The surface covered by this nanobody is a patch of aromatic side chains, bordered by a strand and several loops, on the FKBP-type PPIase domain of trigger factor from Psychromonas ingrahamii. Every structure and outcome here comes from computation, with nothing measured.

The target: DDQVTLDFEGSIDGEVFEGGKAEGFDIVLGSGKMIPGFEAGIVGHAAGSEFTIDVNFPEDYHAEQLKGKAVQFAIKLTKVEEQILP

The starting nanobody: QVQLVESGGALVQPGGSLRLSCAASGFTDSFSDWRWYRQAPGKEREWVAGIEALDGSTSYEDSVKGRFTISRDDARNTVYLQMNSLKPEDTAVYYCAKVSLLSIDDEPDYWGQGTQVTVSS

Folding the sequences together gives this model.
Amino acid sequence: DDQVTLDFEGSIDGEVFEGGKAEGFDIVLGSGKMIPGFEAGIVGHAAGSEFTIDVNFPEDYHAEQLKGKAVQFAIKLTKVEEQILP
Amino acid sequence: QVQLVESGGALVQPGGSLRLSCAASGFTDSFSDWRWYRQAPGKEREWVAGIEALDGSTSYEDSVKGRFTISRDDARNTVYLQMNSLKPEDTAVYYCAKVSLLSIDDEPDYWGQGTQVTVSS
């Protein structure tokens, strides 16, 4: 349940696409709100690391241009914060 | 803190035009679709228009097609809705919204506060 902050840039077949970039993106790992391949690909990486993950989008995904697509994300994991549980 | 702020709503006569704006602050994120919704008195909120993050494709609800144009300015983190040939049935509160392409559902992750558009003679 760690919160992470990351930058990412998406590409398909080695081509970066318009609208595929984010900086300072915050997610809570294990929240279930993001597609599982994206969250799973970040698990085990340390803050300050840079890596690439491959995310396969389902054929029935809600975003039309992503249906059935394999997207590569170049990620810079800038921050990892442990969630404080009550 | 992510905020969406709409502006440009006004009272206009039938046949008039308005341009709505919605600016986002608190993050840099181009991997999200922009959408406009509206809610007329006594009705449920309904989708009006959308612009796709990945290729800029636009889509419109049938009753506004040909009259409304959605556009965006990524450098200013802003989406617009140009509304022409306005009719009384276009009277509603208009909301902008963003939908992350990484979210597993098709529900907006962020909503604006709304801007009132009134079309009356």

Numbering runs sequentially along each chain, without an antibody scheme, and residues belong to the binder unless marked as the target's. At the outset, Phe31 in CDR1 and Leu102 in CDR3 lie against the aromatic patch, while CDR2 meets target Gln65 and Leu66. Each step makes replacements in the template, the best design so far.

What does D106S do in CDR3? Predicted affinity holds about level, and the template stays. Serine rests against target His62 as aspartate does, suggesting that the negative charge adds little.

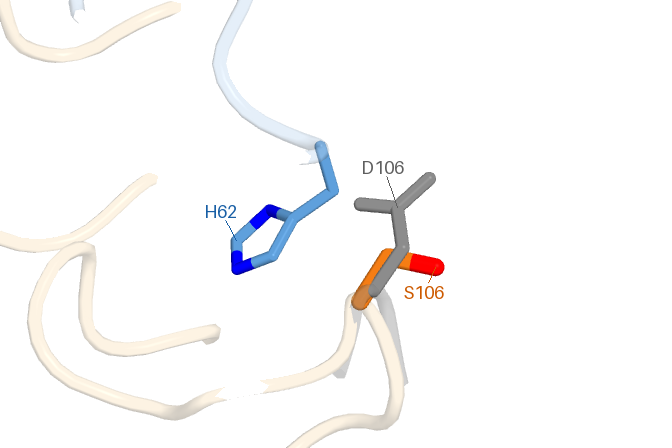
D106S beside target His62, with the old side chain gray, the new one orange and target residues blue. Only one of the repeated predictions is pictured each time, with dashes for its possible hydrogen bonds; some don't hold up in repeat predictions, and the text doesn't count them.

How does T28Q/S30Q/S103Y fare? It scores above the template and takes its place. In CDR1, Gln28 keeps the backbone hydrogen bond to target Glu23, while Gln30 trades serine's side-chain bond to target Lys21 for packing against it. In CDR3, Tyr103 and its neighbor Leu102 both gain contact with target Met34. The added packing may help, though no single replacement can claim the credit.

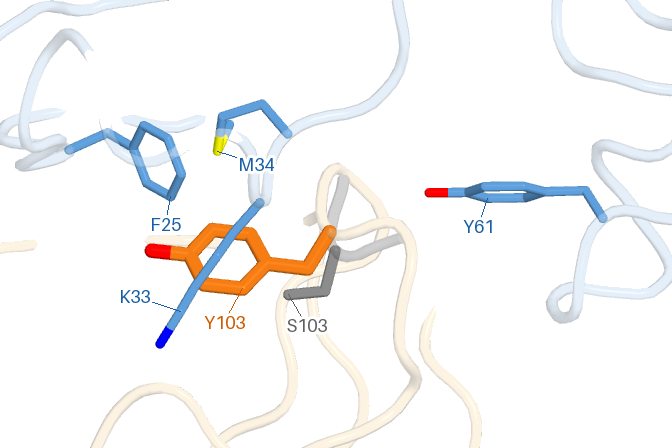
S103Y with target Phe25, Lys33, Met34 and Tyr61.

What about G26V/L101I/D105P? Predicted affinity falls sharply, and no reliable pose emerges. Gly26 and Asp105 only graze the target, whereas Leu101 touches target Leu66 and bonds through its backbone to target Tyr61. All three replacements restrict backbone freedom, so any might distort a loop.

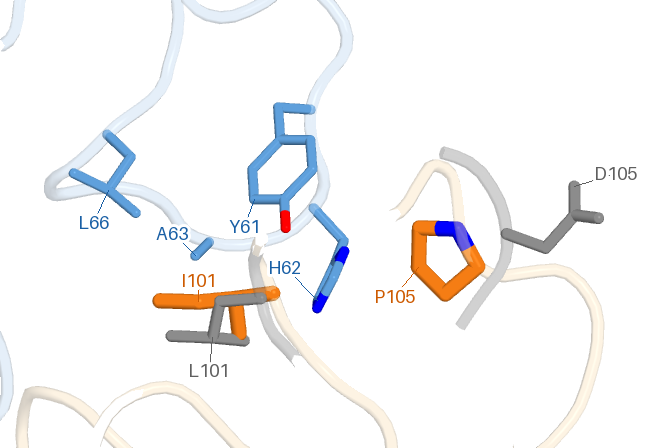
L101I and D105P with target Tyr61, His62, Ala63 and Leu66.

Where does D55L/S100I/Y103S land? It underperforms in silico. Leu55 in CDR2 loses aspartate's hydrogen bond to target Gln65, and Ile100 meets target Phe25 as serine does. With serine back at 103, both that position and Leu102 lose target Met34. Phe31 also drops its backbone bond to target Gly19, leaving several possible causes.

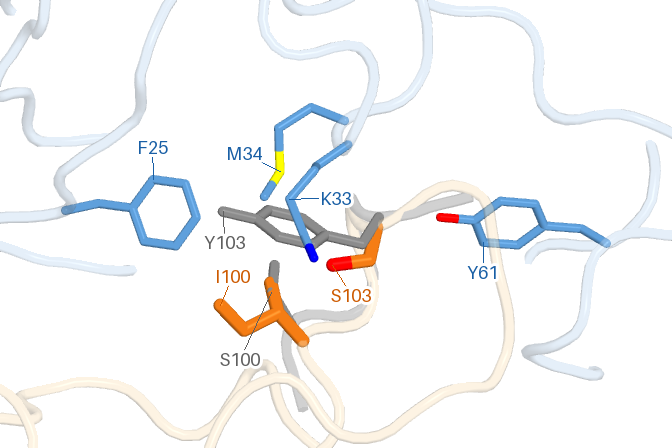
Y103S and S100I with target Phe25, Lys33, Met34 and Tyr61.

What follows from Q30R/S100F/I104M? The combination is predicted to destabilize the complex. Arg30 gives up glutamine's packing against target Lys21, Phe100 reaches target Phe8, and Met104 shifts its packing from target Lys33 toward target Pro36 and Pro58. The new hydrophobic contacts apparently fail to repay the costs.

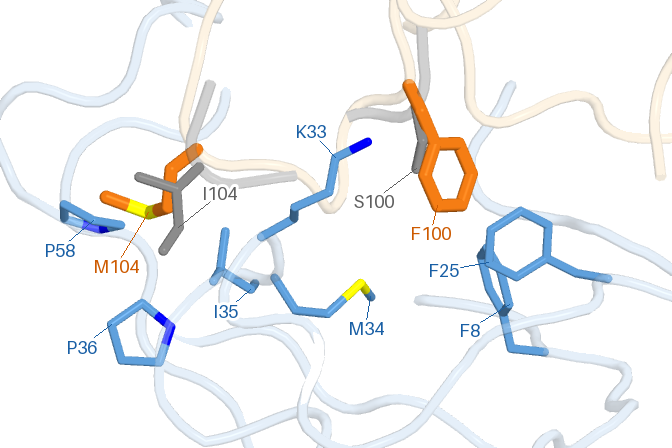
I104M and S100F with target Phe8, Phe25, Lys33, Pro36 and Pro58.

And Q28R alone? Predicted affinity rises, and Arg28 joins the template. Both residues make the same backbone bond to target Glu23, so the contacts do not explain the gain. Attraction between arginine and that glutamate is a plausible reason.

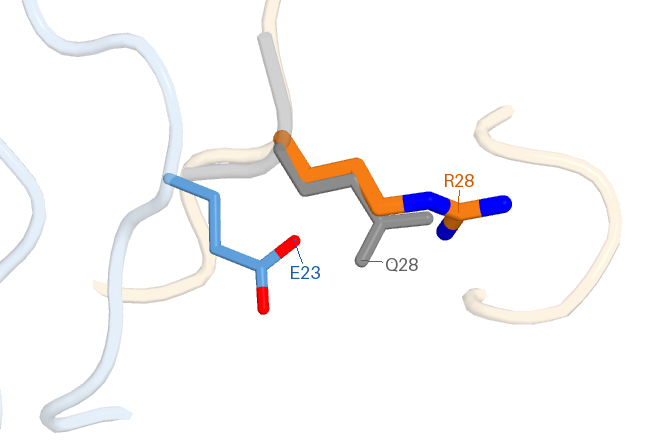
Q28R beside target Glu23.

How does D55E/L101F/I104W compare? It scores far below the template, with no dependable pose. The original residues contact target Gln65, Leu66 and Ile35, respectively. Every replacement is larger, so crowding is possible, but their effects cannot be separated.

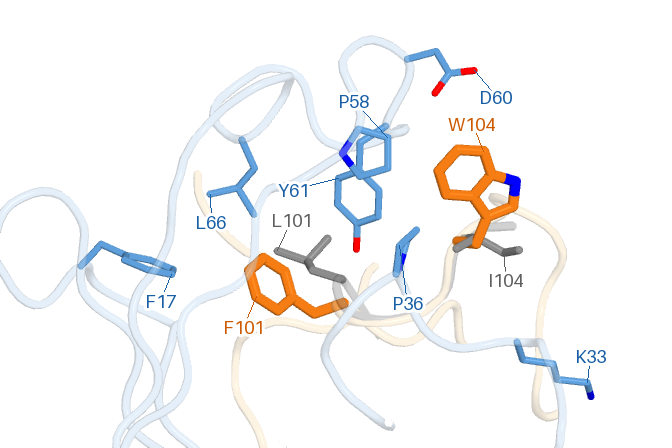
I104W and L101F with target Phe17, Lys33, Pro36, Tyr61 and Leu66.

What happens with S100N? Predicted affinity falls. Serine only brushes target Phe25, while asparagine presses against it, perhaps an awkward setting for a polar amide. Elsewhere, Phe31 loses target Phe57, and framework Asp74 comes close to the like charge of target Glu18.

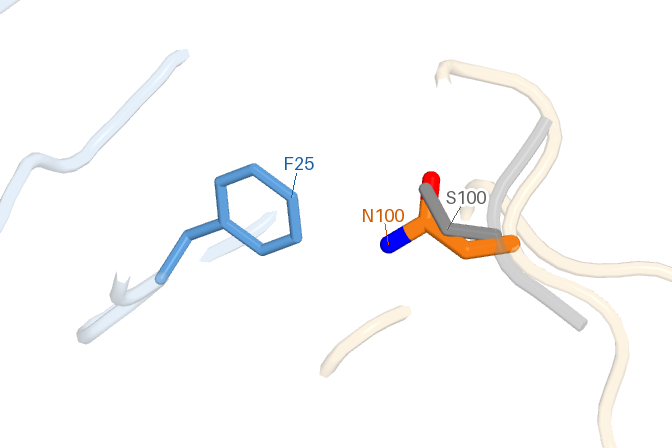
S100N beside target Phe25.

What is the effect of D29V in CDR1? It is predicted to destabilize the complex severely. Asp29 lies against target Ala22, but the valine variant cannot be placed with confidence. That modest contact hardly explains the loss; aspartate may help shape the loop.

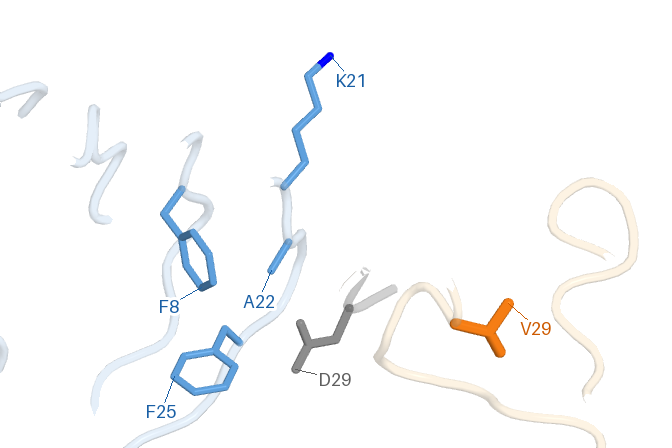
D29V, laid onto the earlier design's pose, with target Phe8, Lys21, Ala22 and Phe25.

How does L101V turn out? It underperforms badly in silico. Valine keeps the backbone bond to target Tyr61 and the contact with target Leu66, and adds target Ala63. Over in CDR1, however, Asp29, Gln30 and Phe31 each lose packing. A shorter side chain that branches next to the backbone may change how the whole binder sits.

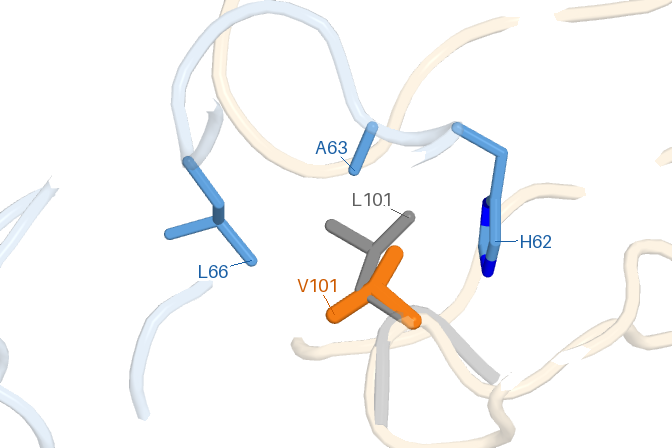
L101V with target His62, Ala63 and Leu66.

What does Y103E bring? Predicted affinity falls steeply. Glutamate retains the contact with target Met34 and the backbone bonds to target Tyr61 and His62, and also touches target Lys33, so the contacts offer no explanation. A charged group may suit the nonpolar methionine much less than an aromatic ring does.

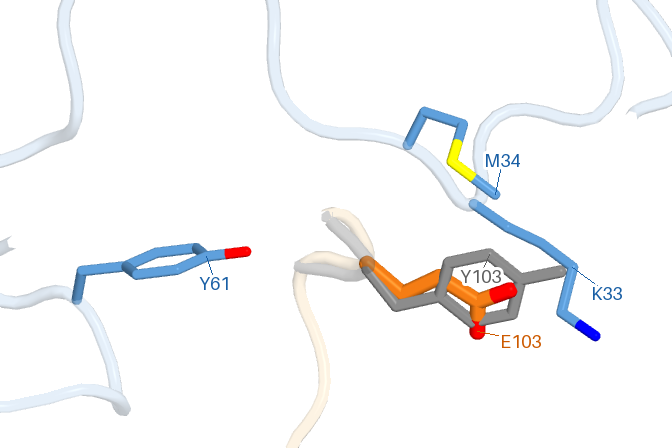
Y103E with target Lys33, Met34 and Tyr61.

Where does Q30T leave the design? It scores below the template. Threonine, like the original serine, adds a hydrogen bond to the backbone of target Lys21 but lacks glutamine's packing against that residue. Phe31 also loses target Phe57. Packing on the lysine seems worth more than the extra bond.

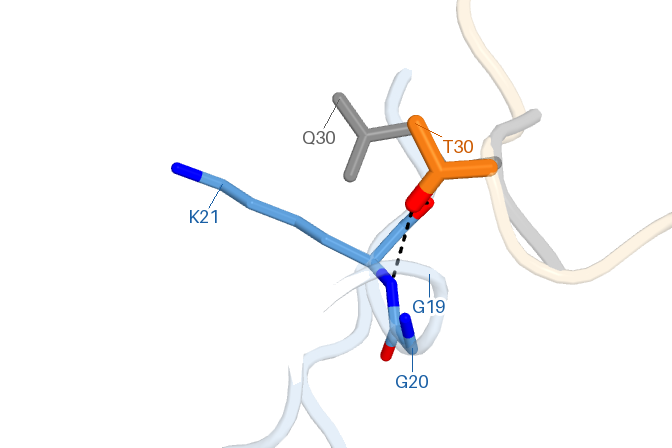
Q30T with target Gly19, Gly20 and Lys21.

What comes of L54N/L102V/Y103T? The set is predicted to destabilize the complex greatly, and its pose is uncertain. In the template, Leu54 covers target Phe17 and Leu66, Leu102 sits among target Phe8, Phe25, Phe38 and Phe73, and Tyr103 meets target Met34. Each replacement removes nonpolar surface, a likely shared cost.

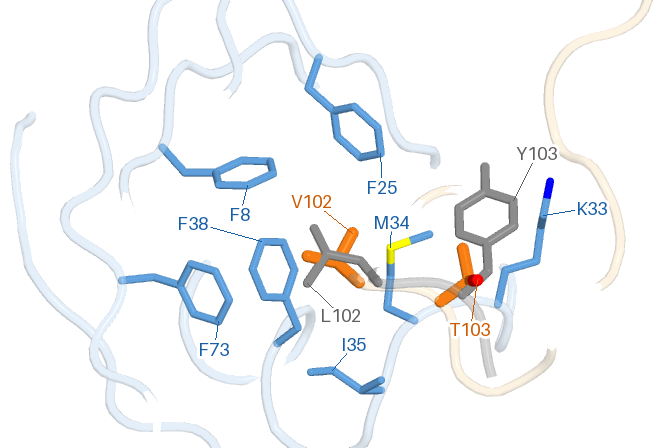
L102V and Y103T with target Phe8, Phe25, Met34, Phe38 and Phe73.

And S100Y/L102Y/D106Q? It scores far below the template and yields no trustworthy pose. Tyrosine may be too large or polar for Leu102's place among the target's phenylalanines, and may crowd target Phe25 from position 100. Asp106, beside target His62, tolerates serine and seems a less likely cause.

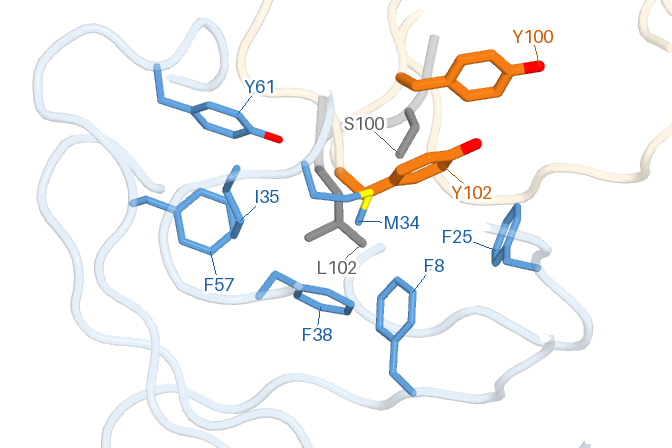
L102Y and S100Y with target Phe8, Phe25, Ile35, Phe38 and Tyr61.

How does S100G perform? It underperforms in silico. Glycine gives up serine's faint contact with target Phe25, which Tyr103 now touches while losing its backbone bond to target His62. Gln30 also stops packing against target Lys21. Since asparagine loses too, serine may be the size that holds CDR3 in shape.

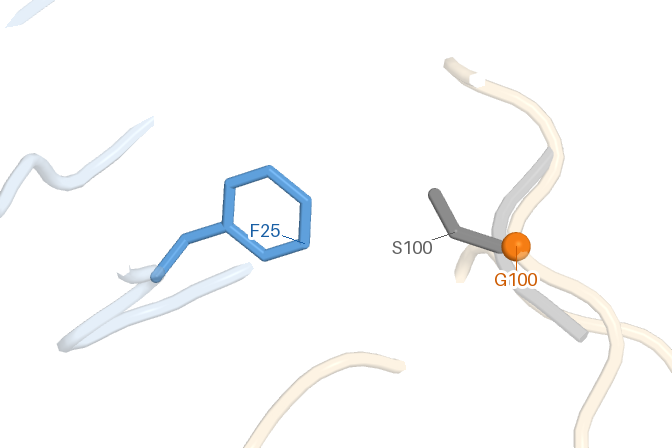
S100G beside target Phe25.

What does D55G/V99H/I104V do? It is predicted to stabilize the complex, and all three replacements enter the template. Gly55 loses the hydrogen bond to target Gln65, but the backbone of Leu54 gains one. His99 grazes target His62, where valine has no steady contact, and Asp106 lets go of that histidine. Val104 keeps its backbone bond to target Lys33 and leans on that residue instead of target Ile35. Phe27 and Leu101 gain packing too, suggesting a broad adjustment that cannot be assigned to one replacement.

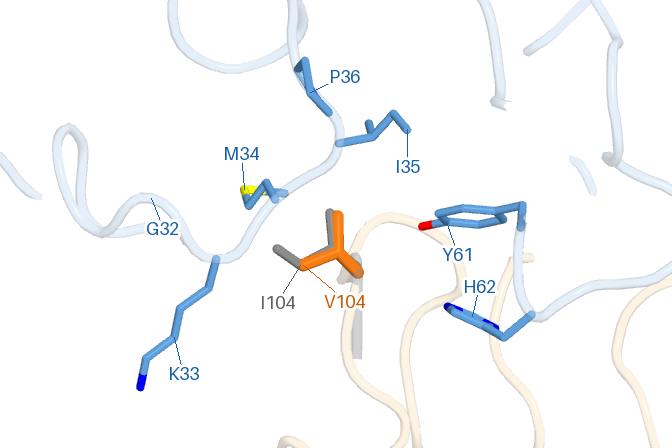
I104V with target Lys33, Met34, Ile35 and Pro36.

What about L101M? It scores about even with the template, so leucine stays. Methionine keeps target Leu66 and exchanges packing on target Ala63 for target Tyr61, while His99 gains a hydrogen bond to target His62 and Tyr103 loses one. Like leucine, methionine is unbranched next to the backbone, which may explain why it is tolerated and valine is not.

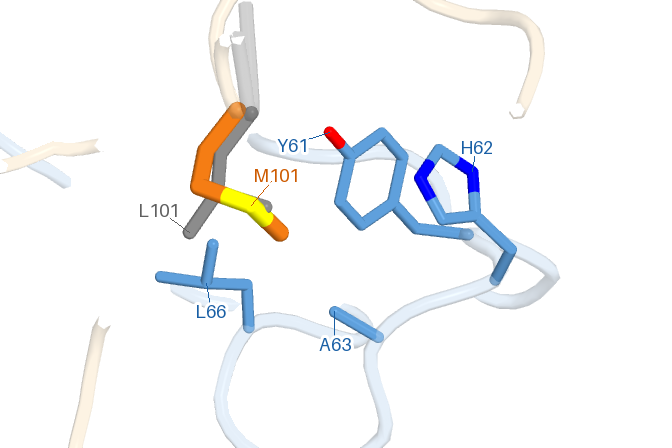
L101M with target Tyr61, His62, Ala63 and Leu66.

How does R28E/F31Y/Y103Q fare? Predicted affinity falls a long way, leaving no reliable pose. Glu28 would put a like charge near target Glu23, Tyr31 would bring a hydroxyl among target Phe8, Phe17 and Phe73, and Gln103 removes the ring beside target Met34. Any of these could contribute.

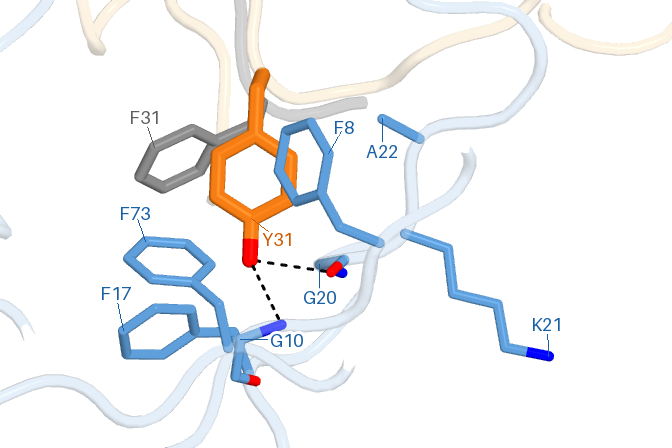
F31Y with target Phe8, Phe17, Gly20 and Phe73.

What happens with Y110R in CDR3? It outperforms the template in silico and is carried forward. Both side chains only skim target Asp26, so direct contact does not account for the gain. Arginine may attract that aspartate from a distance.

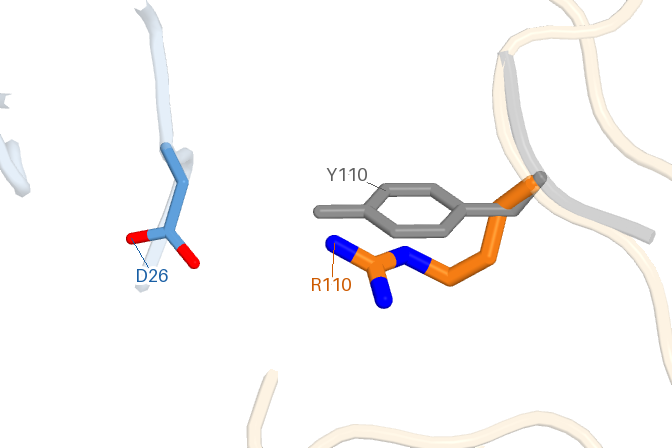
Y110R beside target Asp26.

The best design overall carries T28R/S30Q/D55G/V99H/S103Y/I104V/Y110R. It scores far above the starting nanobody, and its interface is predicted with confidence.

Its sequence: QVQLVESGGALVQPGGSLRLSCAASGFRDQFSDWRWYRQAPGKEREWVAGIEALGGSTSYEDSVKGRFTISRDDARNTVYLQMNSLKPEDTAVYYCAKHSLLYVDDEPDRWGQGTQVTVSS

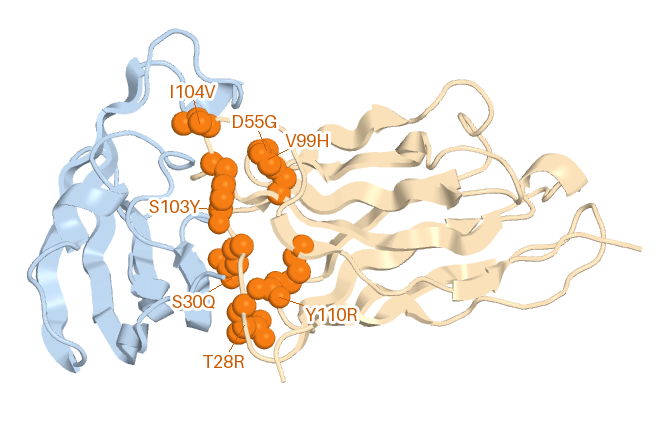
The final complex, with the target pale blue, the binder pale orange and side chains that differ from the start as orange spheres.

For this target, the predictions favor a hydrophobic center: Phe31 and Leu102 among the target's phenylalanines, with Leu54 and a leucine or methionine at 101 against target Leu66. The case for positions 31, 54 and 102 rests on contacts and combined replacements. Backbone hydrogen bonds fasten CDR1 to target Gly19, Lys21 and Glu23, and CDR3 to target Lys33, Ile35, Tyr61 and His62.

Around that center, they favor tyrosine at 103 against target Met34, glutamine at 30 along target Lys21, aspartate at 29, serine at 100, and arginines at 28 and 110 near acidic target residues. They argue against valine at 29 or 101, glutamate at 103, threonine at 30, and either enlarging or removing the side chain at 100.